Side-chain preferences of a minibinder against an Alistipes lipocalin-like protein

The target is a lipocalin-like domain-containing protein from Alistipes.

Target sequence: MKHASFRPYGEALSKPIGRIGLLFMLACCSAWTGCRRPDRPSSVSERLQERKWIVQFPGPKDYSCEMRFTATERIVTLVYMGRHESRSDYRLFDESACRFDPAETAGNENGRYIVTRTLVRGGADEPYREEFRTFAISELSDSLLILQDTKTHAATVFRGERASSQKAATGPDTAANRRTR

Starting binder sequence: SDRLARELAREVANRVGNTTPKLIKDLADLITVMHVLFDDMRPSEAEKQSKSFLRRILKEALGHDVSDDEIHKIYMMIRKNLPEIREDLWSN

Predicted structure:
Amino acid sequence: MKHASFRPYGEALSKPIGRIGLLFMLACCSAWTGCRRPDRPSSVSERLQERKWIVQFPGPKDYSCEMRFTATERIVTLVYMGRHESRSDYRLFDESACRFDPAETAGNENGRYIVTRTLVRGGADEPYREEFRTFAISELSDSLLILQDTKTHAATVFRGERASSQKAATGPDTAANRRTR
Amino acid sequence: SDRLARELAREVANRVGNTTPKLIKDLADLITVMHVLFDDMRPSEAEKQSKSFLRRILKEALGHDVSDDEIHKIYMMIRKNLPEIREDLWSN
């Protein structure tokens, strides 16, 4: 408490702040702001993981398509003539990449390119092979995700829906946090 | 709009000799789902799923199985038109 605090506008009535009052304000400000840094902005990876992403095109009555991200997997769930799930490894990159090794590559949590890797085969007697897809993240907000396939340039629009509360411990920006969620 | 999807569905229905409104609707719905499959899934998985759905729809409408060769031909008819159909579906 030796350094001056920065009080809210209504509490900083103040003037005349003597030399001791100034030091007190600086001490409080330093202790408060230095020790209590603002929560960092959520990374692209965290923002992808926080929401369910629903394809913004309502199809047939029995159709739905949603996309979810874990820390390492992209999960697409289609409900149409049954329920179908497709899981792929994914990593984020700053630049368009065409592949990665899932055992060795961590990616960049703020990358704006998604590369997916899936093991596929044509039939039961065929060997598995790796398939990679690359998407540019054209838009990412609390309610909107636009992915563009870097090969075909096709863009798909997703509406974000809140997932379970995972980062609810941080609510210092309650309005933005609620909009982000 | 789904206009191009419905037009292609009618073309497929004519090809298989069954132009009932139900089959045309089911095929148009499948075509709209197929464009999402290719946007969101890998090409090889999207092909297998598309052919599986197509086979089920045609078997129900025709009362018999359709050969793998005919399924593939119909799939290729749809697939080659998906980019234009996608543009139509997403246009304002």

All structures and effects on binding described here are computed predictions, not experimental measurements.

The first variant carries valine in place of the binder's Arg86 and is predicted to underperform the starting design, which remains the baseline. From helix 4, the arginine lies against the target's Ala154 and donates a hydrogen bond to the backbone of Ala155. Valine keeps no steady contact with the target, and the loss of these interactions probably accounts for the decline in this background.

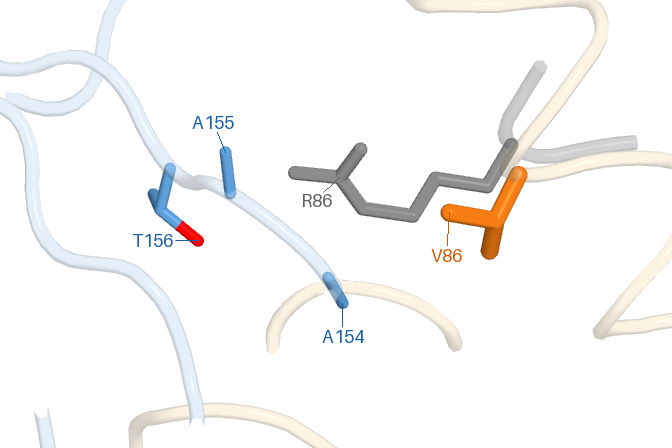
Valine (orange) in place of the binder's Arg86 (gray), with the target's Ala154, Ala155 and Thr156 in blue. The close-ups each come from a single predicted structure, whose polar contacts are dashed; the text counts only contacts that most of the models share.

With tryptophan in place of Arg56, in helix 3 of the binder, predicted affinity falls sharply, and the mutation is discarded. The arginine rests on the target's Met81 and hydrogen bonds to its backbone. The variant cannot be placed reliably on the target, so there are no new contacts to interpret, although a broad, rigid indole may fit poorly where a flexible chain lay.

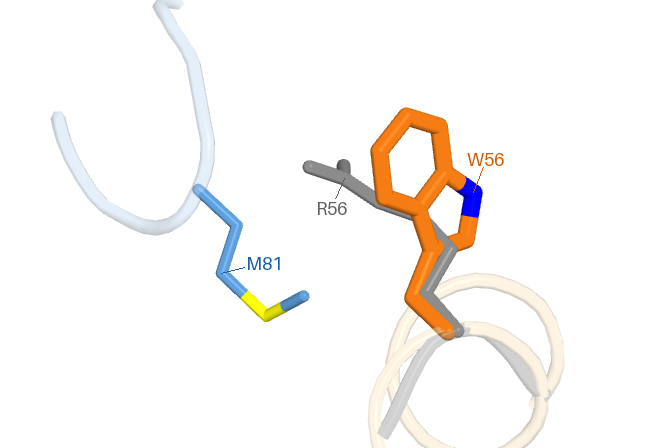
Tryptophan in place of Arg56, with the variant superimposed on the baseline pose beside the target's Met81.

The variant with glutamate in place of Ser44, also in helix 3, is expected to bind about as well as the baseline and is not kept. Serine only grazes the target's Val120 and Glu131, whereas the longer glutamate reaches the target's loop residue Arg121, lying against it and hydrogen bonding to its backbone. The cost of ordering and partly desolvating a charged side chain may cancel what these contacts offer.

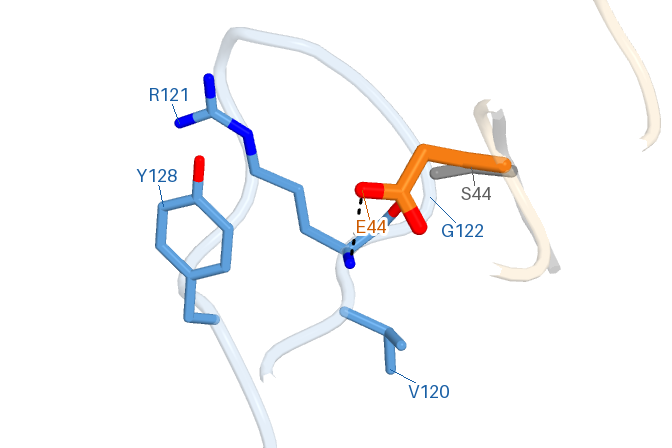
Glutamate in place of Ser44, with the earlier binder superimposed on the new pose near the target's Val120, Arg121, Gly122 and Tyr128.

Modelled with glutamate in place of Val33, the binder underperforms the baseline by a wide margin, and valine stays. This helix 2 residue sits among the target's Pro60, Tyr63, Leu78 and Tyr80, a largely nonpolar patch. The variant yields no trustworthy binding geometry, plausibly because a carboxylate buried there would lose its water without finding a compensating charge.

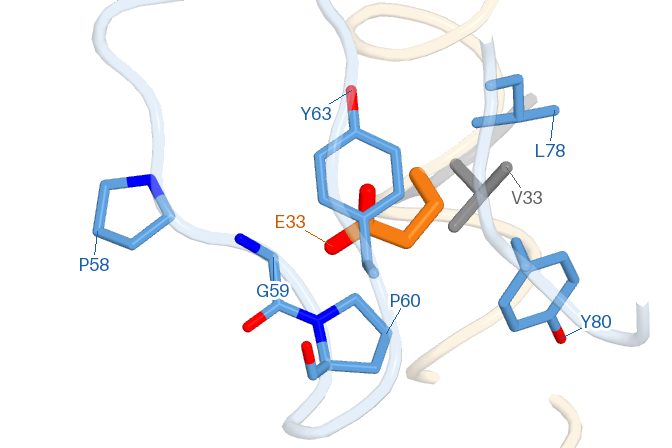
Glutamate in place of Val33, with the variant superimposed on the baseline pose among the target's Pro58, Gly59, Pro60, Tyr63, Leu78 and Tyr80.

With alanine in place of the same Val33, computed affinity again drops steeply, leaving the baseline unchanged. The binder's position on the target is once more uncertain. Alanine introduces no charge and merely removes two methyl groups, which suggests that the patch needs enough nonpolar volume to fill it, something neither replacement supplies.

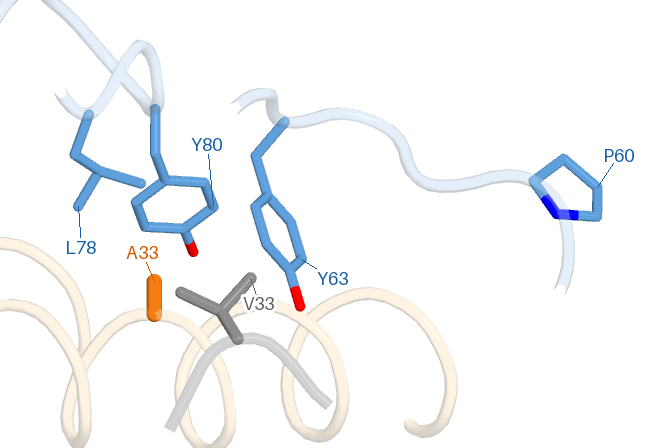
Alanine in place of Val33, with the target's Pro60, Tyr63, Leu78 and Tyr80.

The variant with histidine in place of Trp90 is predicted to be a worse binder than the baseline and is set aside. The tryptophan, in helix 4, spreads over the target's Val55, Gln56, Phe57 and Val157, while histidine makes no persistent contact. Its smaller, more polar ring is probably unable to cover this mostly hydrophobic surface.

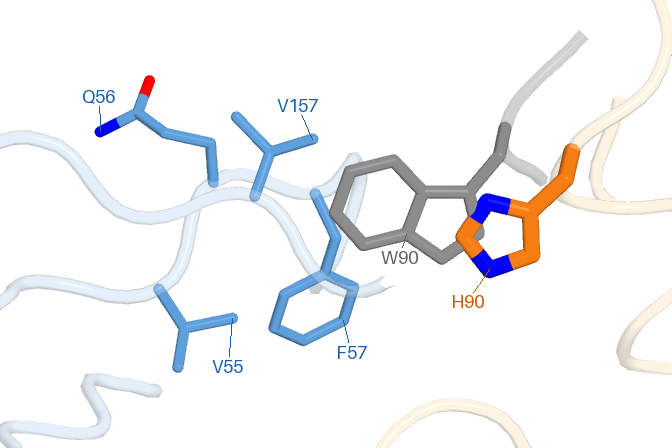
Histidine in place of Trp90, with the target's Val55, Gln56, Phe57 and Val157.

Given isoleucine in place of Arg42, the binder is predicted to outperform the baseline, and this variant becomes the new baseline. From the loop between helices 2 and 3, arginine leans on the target's Thr118 and Val120, whereas isoleucine lies against Thr118 and Glu131. This exchange of neighbours does not clearly explain the gain, but a shorter, uncharged side chain may settle more easily against these strands.

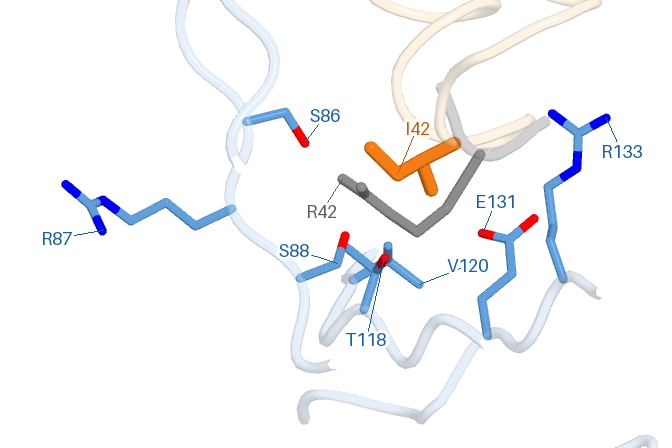
Isoleucine in place of Arg42, with target residues including Ser86, Thr118, Val120, Glu131 and Arg133.

With arginine in place of Lys48, in helix 3, predicted affinity stays about where it was, and lysine is retained. The lysine only brushes the target's Arg121 and Gly122, and arginine finds no lasting partner. A mutation that preserves charge at the rim of the interface appears to matter little.

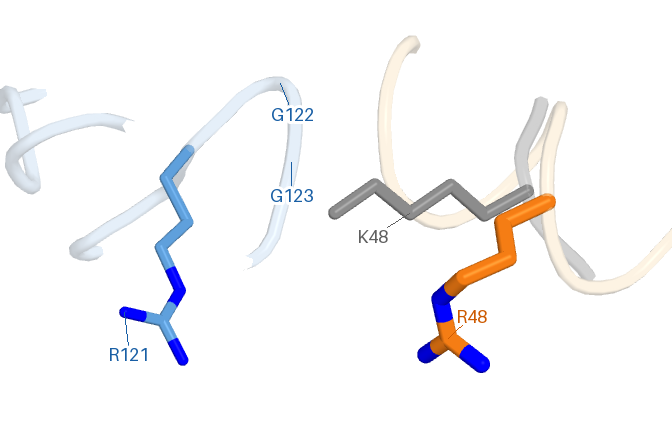
Arginine in place of Lys48, with the target's Arg121, Gly122 and Gly123.

The variant with leucine in place of Ile57 is computed to be about as good a binder as the baseline and is not carried forward. Isoleucine in this helix 3 position presses on the target's Met81. Leucine scarcely reaches it, but the binder's Leu30 gains a contact with the target's Tyr80, so a small loss and a small gain may balance.

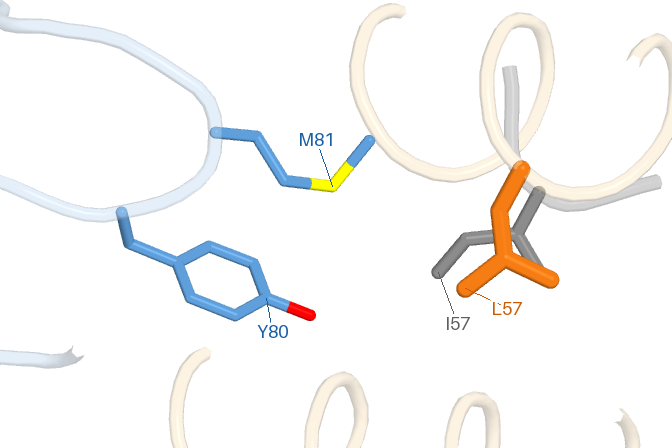
Leucine in place of Ile57, with the target's Tyr80 and Met81.

Modelled with isoleucine in place of Phe53, the binder underperforms the baseline, which keeps its phenylalanine. The ring projects from helix 3 across the target's Leu78, Tyr80, Met81 and His84, and isoleucine retains only Tyr80 and His84. Elsewhere, the binder's Lys25 gains a salt bridge to the target's Asp62, its Asp26 a backbone hydrogen bond with Tyr80, and its Asp29 a contact with Tyr63. Meanwhile, the binder's Asp29 and Val33 leave the target's Pro60, and its Met41 loses a backbone hydrogen bond to the target's Arg133. The new interactions apparently fail to make up for the broad aromatic face and the arrangement it supports.

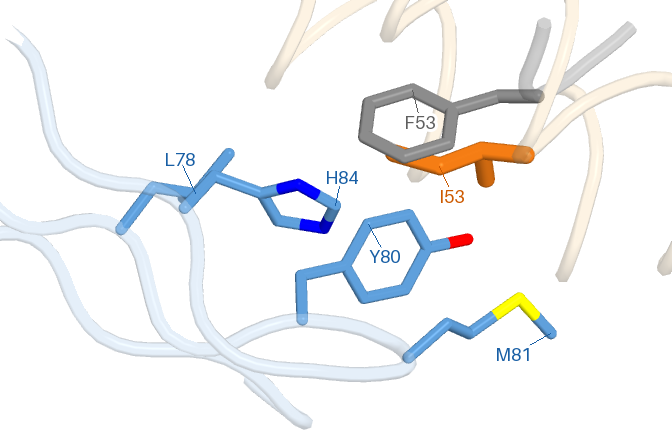
Isoleucine in place of Phe53, with the target's Leu78, Tyr80, Met81 and His84.

With threonine in place of Asp40, at the end of helix 2, predicted affinity rises greatly, and the mutation joins Ile42 in the baseline. Both residues form a backbone hydrogen bond to the target's Arg74 and touch Phe158. Threonine also lies against the target's Val76, a contact that aspartate makes in the starting design but not in the design it is compared with here. The binder's Asp39 comes to rest on the target's Thr156, while its Trp90 loses contact with Val157. A likely reason for the gain is that a neutral side chain with a methyl group suits the nonpolar Val76 and Phe158 better than a carboxylate does.

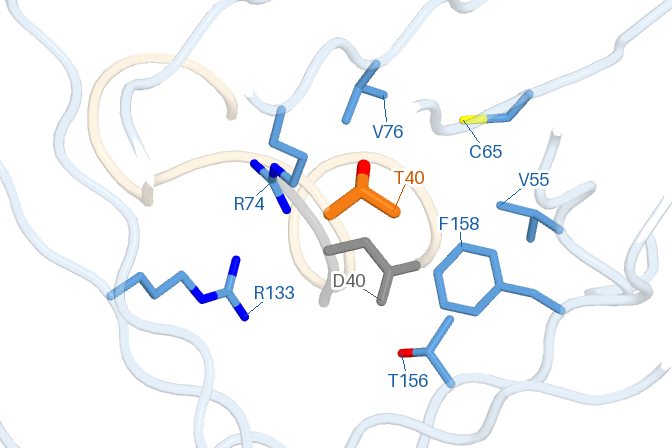
Threonine in place of Asp40, with target residues including Arg74, Val76, Thr156 and Phe158.

The variant with leucine in place of Arg86 is expected to bind about as well as the baseline and is not adopted. Like valine earlier, leucine gives up the contacts with the target's Ala154 and Ala155 and forms no stable ones of its own. Here the binder shifts: its Ile42 meets the target's Phe132, its Asp39 loses a hydrogen bond to Thr156, and its Trp90 leaves Phe57. The arginine's contacts therefore seem dispensable in some settings. Because the baseline has changed since valine was tried, the difference cannot be assigned to the side chain alone.

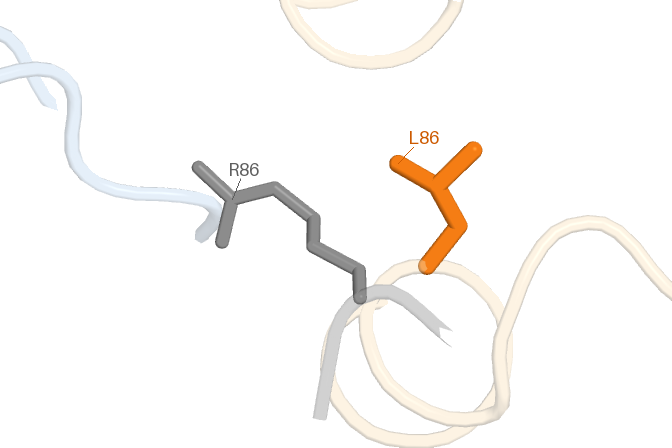
Leucine in place of Arg86, with the earlier binder superimposed on the new pose.

Given leucine in place of Arg56, the binder is predicted to perform like the baseline, and arginine stays. Leucine still rests on the target's Met81 but cannot hydrogen bond to its backbone. That bond thus appears to add little, and the earlier large loss with tryptophan more likely reflects bulk or shape, although the baselines differ.

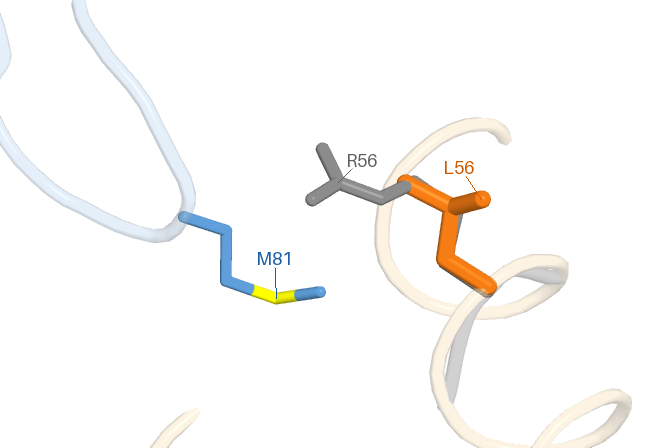
Leucine in place of Arg56, with the target's Met81.

With tyrosine in place of Val36, in helix 2, computed affinity falls, and the mutation is dropped. Valine nestles among the target's Val55, Phe57, Tyr63 and Cys65. Tyrosine loses Cys65 but adds a hydrogen bond to the backbone of the target's Gln56, and the binder's Thr32 gains a contact with Pro60. However, the binder's Val33 and Thr40 part from the target's Leu78 and Val76, respectively, and its Asp39 loses the hydrogen bond to Thr156. The larger ring probably prevents the helix from seating closely.

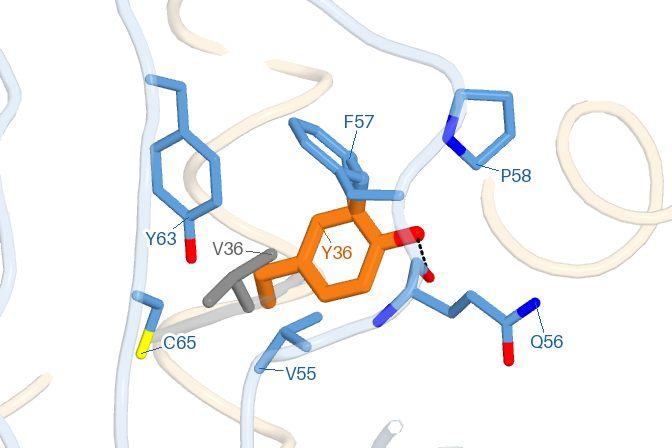
Tyrosine in place of Val36, with the target's Val55, Gln56, Phe57, Pro58, Tyr63 and Cys65.

The variant with serine in place of Ile42 is predicted to be a better binder than the baseline and is kept. In the baseline, isoleucine touches the target's Thr118, Val120, Glu131 and Arg133. Serine retains Thr118 and Glu131 and adds a hydrogen bond to the latter. The binder's Pro43 now meets the target's Arg133, and its Ser44 lies against Val120 and forms a backbone hydrogen bond to Glu131. The progression from arginine through isoleucine to serine suggests that a smaller residue lets this segment approach the target, with the hydroxyl providing a further attachment.

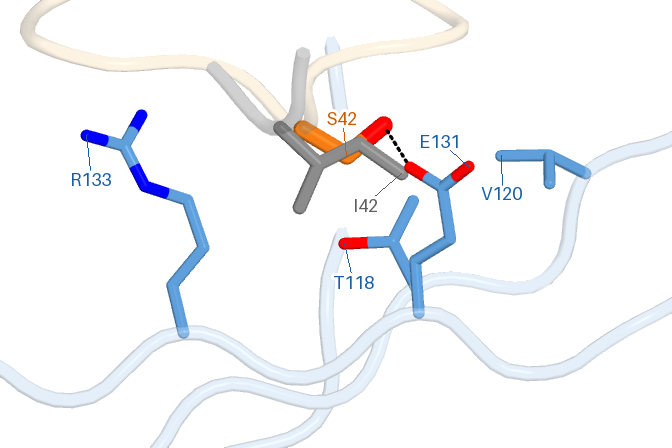
Serine in place of Ile42, with the target's Thr118, Val120, Glu131 and Arg133.

The best design overall carries threonine in place of Asp40 and serine in place of Arg42. It is predicted to bind far better than the starting design, and its interface is modelled with confidence.

Final binder sequence: SDRLARELAREVANRVGNTTPKLIKDLADLITVMHVLFDTMSPSEAEKQSKSFLRRILKEALGHDVSDDEIHKIYMMIRKNLPEIREDLWSN

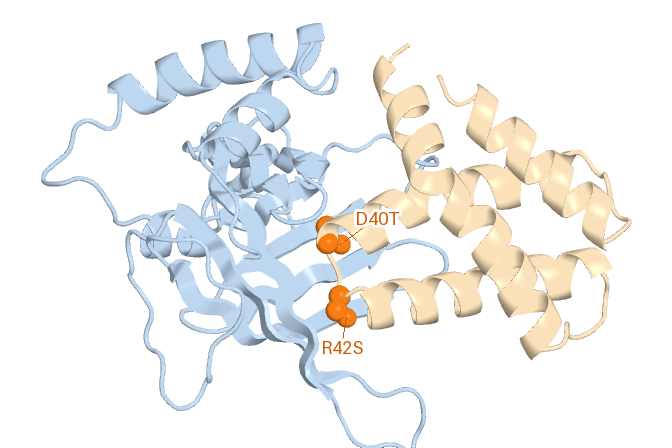
The final complex, with the target in pale blue, the binder in pale orange and the mutated side chains Thr40 and Ser42 as orange spheres.

For this target, the predictions favor a closely fitted nonpolar centre. On the binder, it comprises valine at position 33 against the target's Pro60, Leu78 and Tyr80, a compact valine at 36 beside Phe57 and Cys65, and an aromatic ring at 53 spanning Leu78, Tyr80, Met81 and His84. Tryptophan is preferred to histidine at binder position 90, near the target's Phe57. Where helix 2 turns into the loop, the predictions favor a neutral threonine at 40, facing the target's Val76 and Phe158, and a small hydrogen bond donor at 42, facing Glu131.

Binder positions 44, 48 and 57 tolerate the mutations tried, while 56 and 86 accept arginine or leucine. The changes to avoid, by these predictions, are charge or lost volume at 33, bulky aromatics at 36 or 56, smaller side chains at 53 or 90, and valine at 86, at least in the starting background. An added hydrogen bond or salt bridge is not expected to help when it comes at the expense of the central packing.